# Tuning a minibinder against an Enterobacterales enzyme

The target is 2-succinyl-6-hydroxy-2,4-cyclohexadiene-1-carboxylate synthase, from Enterobacterales.

Target sequence: MILHACWQGKRRPDRPVLVWLHGLLGSARDWQPVQSLLADWPQLAIDLPGHGGSQAHPVGGFEPLSENINQTLRRYHVGRYWLIGYSLGGRVALYHACRHAGSALQGLVVEGAHFGLNDPAQRQQRQAQDARWAEDFRTLPLAQTLDAWYRQPIFAGLTGQQRAALIAARSGNHPAAIAAMLQATSLSQQPCLLAELRHLQRPFSYFCGEHDQKFRQLAQQASLPCTPIPAAGHNAHRENPVAFAGLLAQRLHSEEH

Starting minibinder: MLTEEDLEEIRRIVRRRVRRPLQYLELRYKGKRVYVFYRLETGKIYIAPDDPEEPGKIYVFRP

Modelled complex:
Amino acid sequence: MILHACWQGKRRPDRPVLVWLHGLLGSARDWQPVQSLLADWPQLAIDLPGHGGSQAHPVGGFEPLSENINQTLRRYHVGRYWLIGYSLGGRVALYHACRHAGSALQGLVVEGAHFGLNDPAQRQQRQAQDARWAEDFRTLPLAQTLDAWYRQPIFAGLTGQQRAALIAARSGNHPAAIAAMLQATSLSQQPCLLAELRHLQRPFSYFCGEHDQKFRQLAQQASLPCTPIPAAGHNAHRENPVAFAGLLAQRLHSEEH
Amino acid sequence: MLTEEDLEEIRRIVRRRVRRPLQYLELRYKGKRVYVFYRLETGKIYIAPDDPEEPGKIYVFRP
Repeated sequence: MILHACWQGKRRPDRPVLVWLHGLLGSARDWQPVQSLLADWPQLAIDLPGHGGSQAHPVGGFEPLSENINQTLRRYHVGRYWLIGYSLGGRVALYHACRHAGSALQGLVVEGAHFGLNDPAQRQQRQAQDARWAEDFRTLPLAQTLDAWYRQPIFAGLTGQQRAALIAARSGNHPAAIAAMLQATSLSQQPCLLAELRHLQRPFSYFCGEHDQKFRQLAQQASLPCTPIPAAGHNAHRENPVAFAGLLAQRLHSEEH
Repeated sequence: MLTEEDLEEIRRIVRRRVRRPLQYLELRYKGKRVYVFYRLETGKIYIAPDDPEEPGKIYVFRP
């Protein structure tokens, strides 16, 4: 199945395509503020299953999703590419890079993504948590579930106005499709990818908002290279797109030479 | 809020530092952080102040 995706920029043989994967409740459009600052790169922003233009696509686990990503890349004739993913999209990007990307993948950037849980009790706890969220998406008014979602500790830095803007921006989501995607790609269903990531033969960067204490600590505990995004919480590409784009460009140029 | 004069001064600072091929830099200007992305290929300068009076503002200057 081909996922809906948004191409921008002119193809260049001297530059890889930037491929973008959004987080839960998001869409390809979430990357526009960062993409506009990188207009001289060719770029492909993908709508994940259950989101945006992919709302009607079947929702499977990580394996069928990676197959759909590869099919979508082939449909757009993507040669060399960097994969950039946020949160859920970061976990999908990790899985894809470790298990399904061939020599075409030139680099991986993830923003605020978990590598996987080793402890069975933590997996069970996460499965129950995600099942409760999925049930709320299925059964409560969407605005109510979105309000609860953006009051989680990882979003504590949002002002009331920022939270209201996010709730409004996410109101076009299909709740049943979101619930299905949340469960199918739950962290409880993800393999722990840390060992595979350490053996990845491609450049890797972990981007994290400077105020995203949970995910900064996660990267530090994993001894992974971490690029803090100043003046930003968990959704750093939204909260400081100039710093996000600038630090990404700096990373891209360091690998060109 | 950054004035036109402030933005001119920030651009002068950026141009002095651009003699080195930097694309991203953080400045302190009037005690506040300012995030700058300079595009070497186009000469565009993106300036984002860390200022509660201008939340999310991005200034764009073209060559």

Nothing here is measured in a lab: both the structures and the effects of mutations are computed predictions.

## 1. Arg33→Leu + Arg39→Glu + Glu41→Asp + Ile58→Thr

In the starting binder, Arg33, Arg39 and Glu41 form salt bridges with the target's Glu210, Asp40 and Arg15, respectively. Binder Ile58 rests against target Val242.

Predicted affinity falls sharply, and the model cannot place the binder with confidence. Reversing the charge at position 39 could repel target Asp40, though any of the four mutations may contribute.

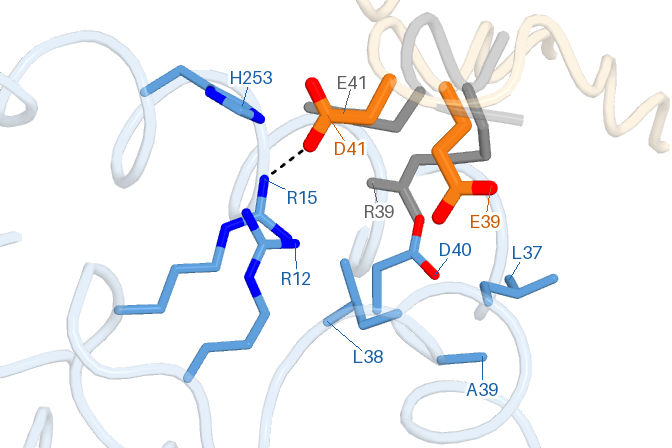
Arg39→Glu + Glu41→Asp near target Arg12, Arg15 and Asp40, with old side chains in gray, new ones in orange and target residues in blue. Here and below, any dashes link polar atoms that lie close in one sampled model; the text counts only contacts that most of the models share.

## 2. Glu41→Gln

Binder Glu41 sits in a loop, paired with target Arg15 but also close to the negatively charged target Asp40.

This candidate ranks lower, so the starting design stays. Gln41 only grazes Asp40, the salt bridge is gone, and binder Arg39 loses its hydrogen bond to the backbone of target Leu37. The attraction to Arg15 apparently outweighs the cost of having two acids close together.

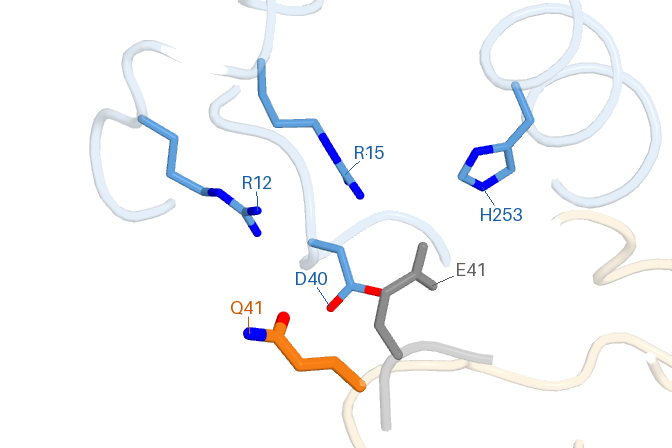
Glu41→Gln beside target Arg12, Arg15 and Asp40.

## 3. Tyr46→Phe

Tyr46, on the binder's third strand, lies against Leu37 in a target helix.

Removing its hydroxyl is predicted to improve binding, and this becomes the best design so far. Phe46 keeps the same contact. Elsewhere, binder Leu22 settles against target Trp41, Ala249 and Gln250, while binder Gln23 gives up a hydrogen bond to target His253. A fully nonpolar side chain probably suits the target's leucine better.

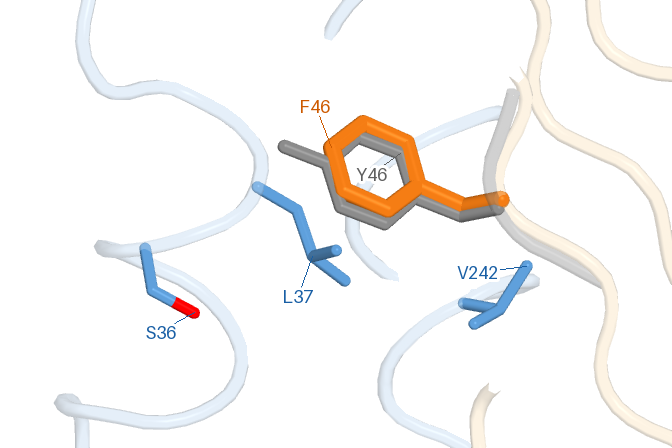
Tyr46→Phe with target Ser36, Leu37 and Val242.

## 4. Tyr24→Val + Tyr35→Val

Binder Tyr24 spreads across a target helix at Ala243, Gly246, Leu247 and Gln250. On the next strand, Tyr35 meets the target's loop residues Pro230, Ala231 and Asn240.

The double mutant is expected to be a weaker binder and is set aside. Val24 no longer reaches Ala243, and Val35 touches Pro230 and Ala243 but leaves Ala231 and Asn240. Binder Leu22 also loses its packing. Valine suits a strand, but it probably covers too little surface at one or both sites.

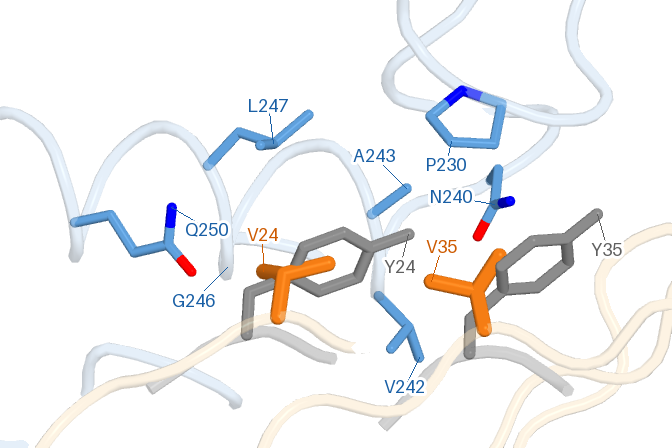
Tyr24→Val + Tyr35→Val facing target Pro230, Asn240, Ala243 and Leu247.

## 5. Tyr24→His + Arg33→Trp

Binder Tyr24 covers the helix around target Gly246, while binder Arg33 pairs with target Glu210.

By the model, this candidate is far less likely to bind, and no reliable complex emerges. Histidine is smaller and more polar than tyrosine, and tryptophan cannot form a salt bridge. Either change could be responsible.

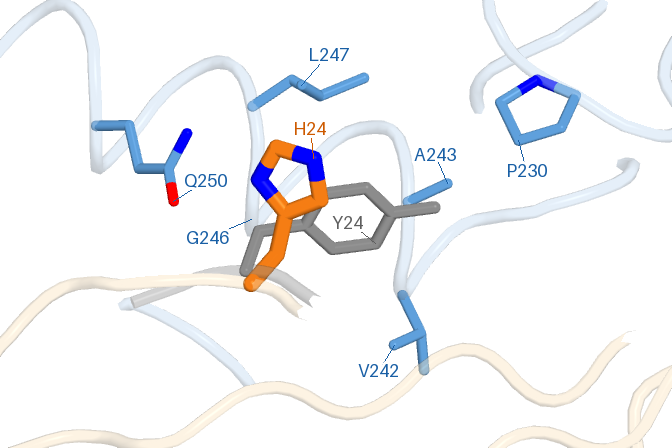
Tyr24→His, laid onto the earlier design's pose, near target Ala243, Gly246, Leu247 and Gln250.

## 6. Gln23→Ser + Tyr24→Ser + Glu41→Asn + Ala48→Ile

In the best design so far, Gln23 brushes target Gln250, beside Tyr24 and its helix contacts. Binder Glu41 pairs with target Arg12 and Arg15, and binder Ala48 meets target Val242.

The candidate ranks far lower, with its position on the target left uncertain. It removes a broad ring and a useful charge while adding bulk where alanine fits, so several penalties may be adding up.

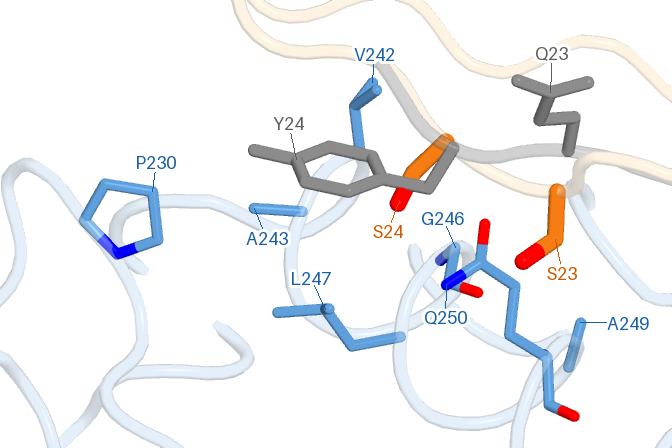
Gln23→Ser + Tyr24→Ser, overlaid on the earlier design's pose, by target Gly246, Leu247 and Gln250.

## 7. Tyr24→Gln + Tyr35→Ile + Phe46→Val + Ala48→Glu

These four binder residues cover mostly nonpolar parts of the target: Tyr24 around Gly246, Tyr35 around Pro230, Phe46 at Leu37 and Ala48 at Val242.

Together the mutations are predicted to impair binding severely, and the model finds no convincing arrangement. Losing three aromatic rings and placing an acid against a valine are plausible causes that cannot be separated here.

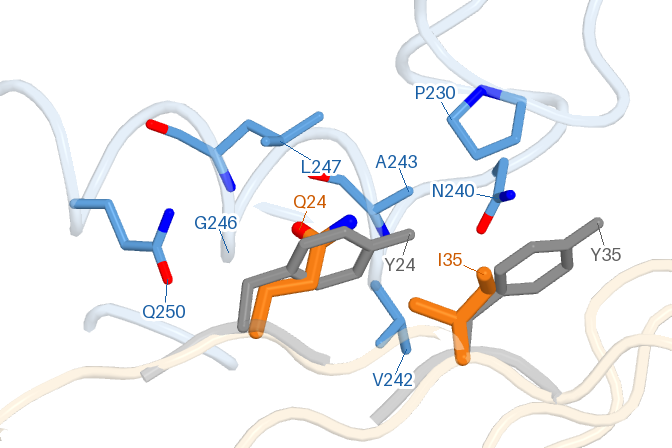
Tyr24→Gln + Tyr35→Ile, placed on the earlier design's pose, with target Pro230, Asn240, Ala243 and Gly246.

## 8. Phe46→Val + Ile58→Val

Binder Phe46 and Ile58 make hydrophobic contacts with target Leu37 and Val242, respectively.

Shrinking both brings a large fall in predicted affinity. Val46 still reaches Leu37, but Val58 has no consistent partner, and binder Leu22 slips off target Ala249 and Gln250. Being nonpolar seems insufficient in this patch, where side chains probably need reach as well.

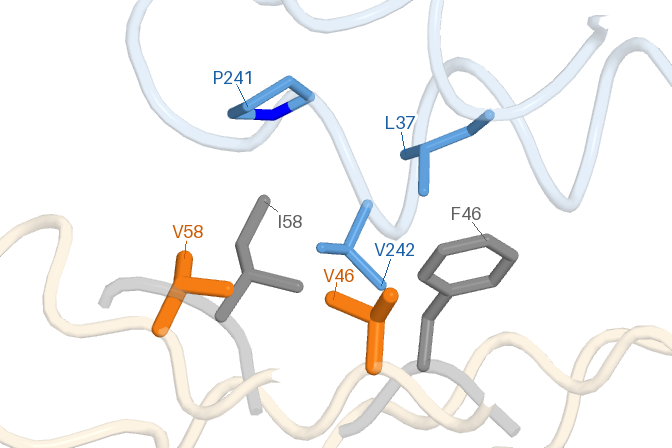
Phe46→Val + Ile58→Val next to target Leu37, Pro241 and Val242.

## 9. Val36→Leu + Phe37→Leu

On the binder's second strand, Val36 skims target Val242. Binder Phe37 spans two target helices, touching Leu37 and Leu38 on one and Ala245, Gly246 and Ala249 on the other.

Predicted affinity is about unchanged, so candidate 3 remains the best design so far. The binder's new Leu37 contacts target Leu37, Val242, Ala245 and Gly246, while its Leu36 stays peripheral. Binder Gly56 gains a backbone hydrogen bond with target Glu239, but binder Leu22 loses its packing. The gains and losses may cancel.

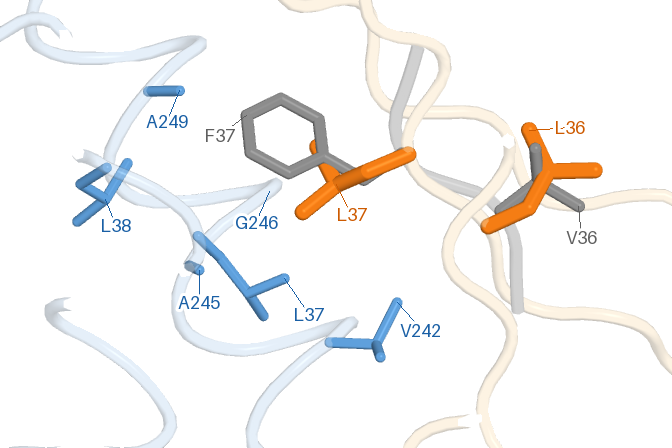
Val36→Leu + Phe37→Leu among target Leu37, Val242, Ala245 and Gly246.

## 10. Leu25→Ile + Phe37→Leu

The same mutation of the helix-spanning Phe37 now comes with one at binder Leu25, which has no lasting contact with the target.

This pair ranks higher and is carried forward. Ile25 stays off the interface, and binder Leu37 leans on target Leu37. Again binder Leu22 disengages and Gly56 bonds to target Glu239, while binder Pro55 now meets target Gln162.

The contacts do not clearly explain the advantage over candidate 9. Isoleucine may steady the first strand, or Leu36 may have carried a cost.

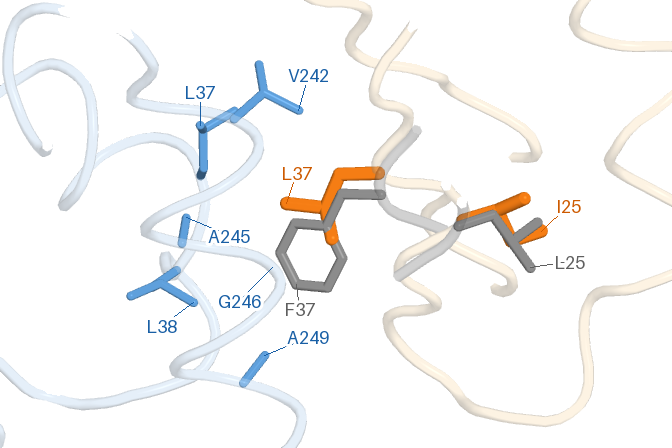
Leu25→Ile + Phe37→Leu, shown with target Leu37, Leu38, Ala245 and Gly246.

## 11. Tyr35→Ser + Leu37→Arg

Binder Tyr35 now lies on target Pro230 and Ala231, and binder Leu37 on the target's own Leu37.

The result is expected to be a much weaker binder, with no dependable placement. Serine offers little packing surface, and arginine brings a charge into a nonpolar site, so both mutations could hurt.

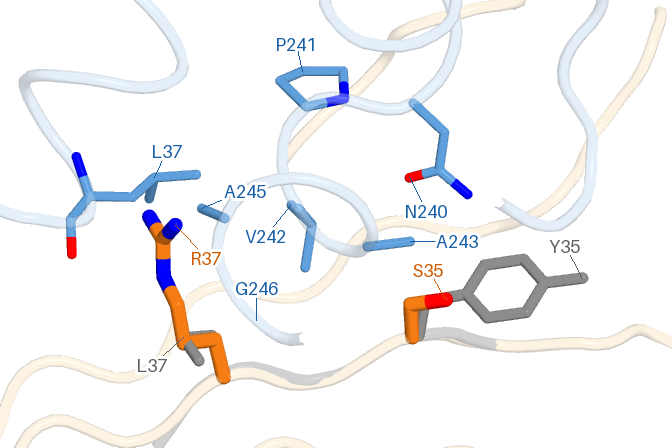
Tyr35→Ser + Leu37→Arg, laid onto the earlier design's pose, near target Leu37, Asn240 and Ala245.

## 12. Thr42→Leu + Asp51→Ala + Pro55→Ile + Phe61→Val

Of these binder residues, only Pro55 consistently touches the target, at Gln162. Thr42 and Asp51 lie in loops, and Phe61 is on the fourth strand.

Predicted affinity rises, making this the best design so far. Leu42 reaches target Ala39 and Asp40, and Ile55 contacts target Gln162 and Glu239. Binder Leu22 returns to target Trp41 and Ala249, and binder Leu37 adds target Ala245.

Extra packing from the loops is a likely explanation. Ala51 and Val61 remain off the interface, although they could help indirectly.

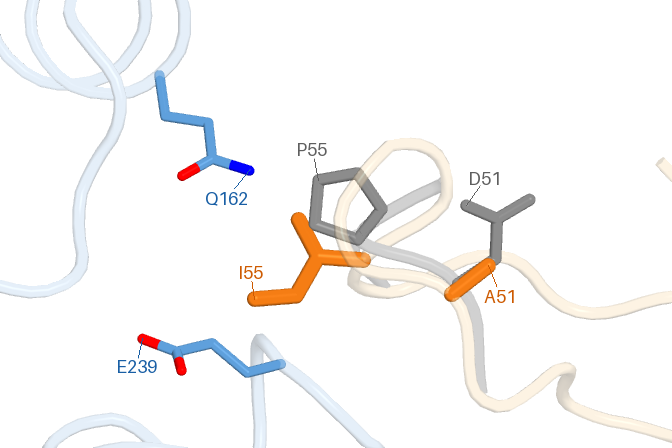
Asp51→Ala + Pro55→Ile, shown with target Gln162 and Glu239.

## 13. Leu37→Ile + Arg39→Gln + Ala48→Phe + Gly56→Ile

Binder Leu37 nestles among target Leu37, Ala245 and Gly246, and binder Ala48 meets target Val242. The binder's Arg39 bonds to target Asp40 and the target Leu37 backbone, and its Gly56 to the target Glu239 backbone.

This combination is far less likely to bind, by the model, which settles on no trustworthy complex. Phe48 may crowd Val242, Gln39 cannot keep the salt bridge, and the isoleucines may fit poorly. None is tested alone.

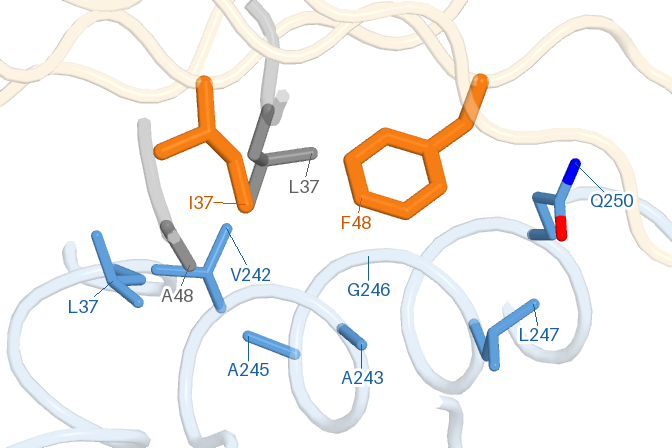
Leu37→Ile + Ala48→Phe, overlaid on the earlier design's pose, against target Leu37, Val242, Ala245 and Gly246.

## 14. Leu22→Val + Val36→Tyr + Gly56→His + Ile58→Phe

Binder Leu22 touches target Trp41 and Ala249, and binder Val36 grazes target Val242. In a binder loop, Gly56 bonds to target Glu239 and Ile58 covers target Pro241 and Val242.

The candidate ranks far lower. Val22 keeps only Ala249, and Tyr36 remains marginal. His56 lacks the backbone hydrogen bond, and Phe58 trades Pro241 for target Leu37. The loop may need glycine's flexibility to make that bond, though the other mutations could matter as much.

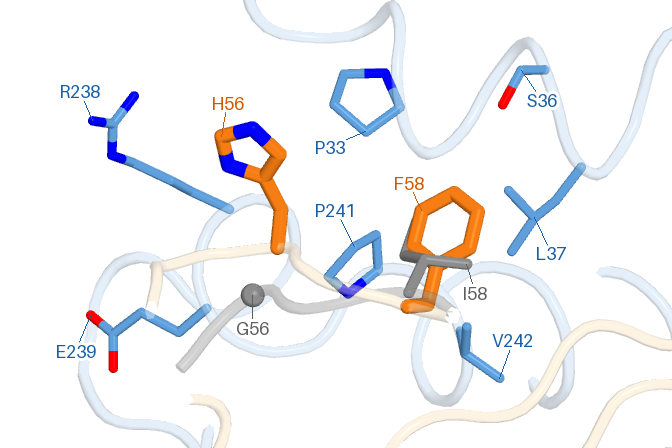
Gly56→His + Ile58→Phe near target Leu37, Glu239, Pro241 and Val242.

## 15. Phe46→Ile

The ring of binder Phe46 rests on target Leu37.

Isoleucine here is predicted to impair binding and is not kept. It preserves that contact, but binder Leu37 loses target Leu37 and Ala245, and binder Gly56 loses its bond to target Glu239. Like the valine in candidate 8, isoleucine branches next to the backbone, which may disturb how neighboring residues sit on the target.

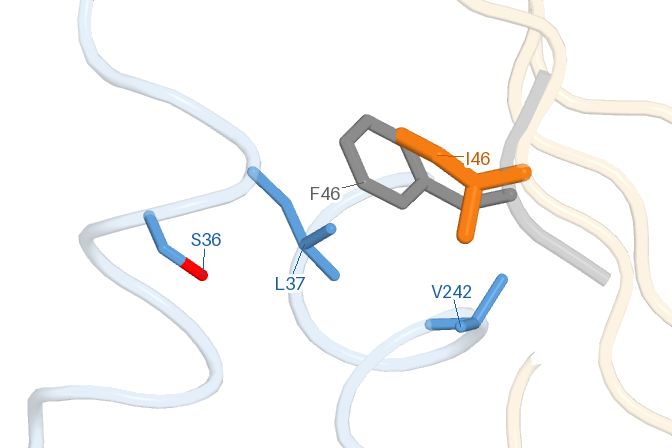
Phe46→Ile beside target Ser36, Leu37 and Val242.

## 16. Phe46→Leu

Binder Phe46, still against target Leu37, now becomes leucine, which branches one carbon farther out than isoleucine.

Predicted affinity holds about level, and Phe46 stays. Leu46 touches target Leu37 and Val242, while binder Leu42 exchanges target Ala39 for target Leu37. Position 46 therefore seems to depend more on nonpolar shape than on an aromatic ring.

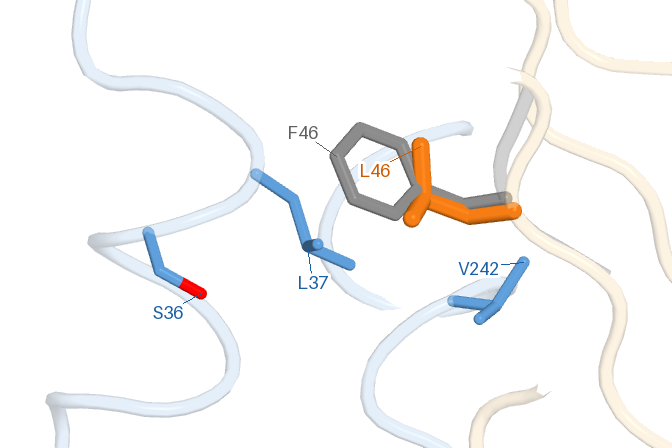
Phe46→Leu with target Ser36, Leu37 and Val242.

## What this target wants from a binder

The best design overall is candidate 12, which ranks far higher than the start. It carries Leu25→Ile + Phe37→Leu + Thr42→Leu + Tyr46→Phe + Asp51→Ala + Pro55→Ile + Phe61→Val, and its interface is predicted with confidence.

Final sequence: MLTEEDLEEIRRIVRRRVRRPLQYIELRYKGKRVYVLYRLELGKIFIAPDAPEEIGKIYVVRP

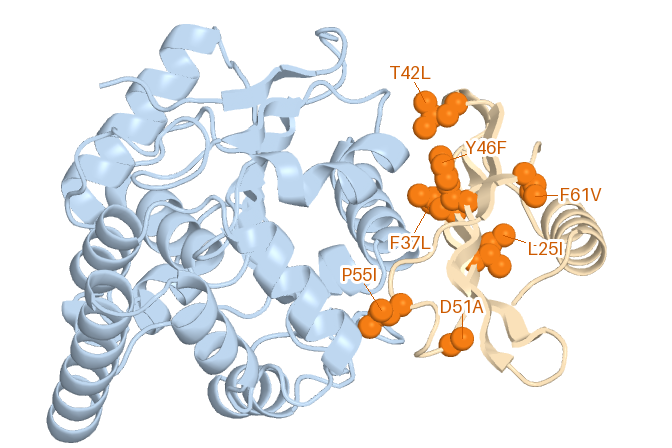
The whole final complex, with the target in pale blue, the binder in pale orange and side chains that differ from the start as orange spheres.

The predictions favor a largely nonpolar sheet laid over the target's Leu37 and its helix from Val242 to Gln250. On the binder, that means phenylalanine or leucine at 46, leucine at 37 (phenylalanine also fits) and a small alanine at 48, flanked by Leu22 and Ile58. Broad tyrosines at 24 and 35 cover that helix and the target's Pro230 loop.

Around this core, the model prefers complementary charges: binder Glu41 for target Arg12 and Arg15, and binder Arg39 for target Asp40. The favored binder loops add packing through Leu42 and Ile55, and keep Gly56 for its backbone bond to target Glu239.

The predictions argue against neutralizing binder position 41 or placing tyrosine or isoleucine at 46, each of which is tested alone. Combined mutations suggest, less firmly, avoiding smaller side chains at 24, 35 and 58, charges at 37 and 48, bulk at 48 and 56, and loss of the positive charge at 39.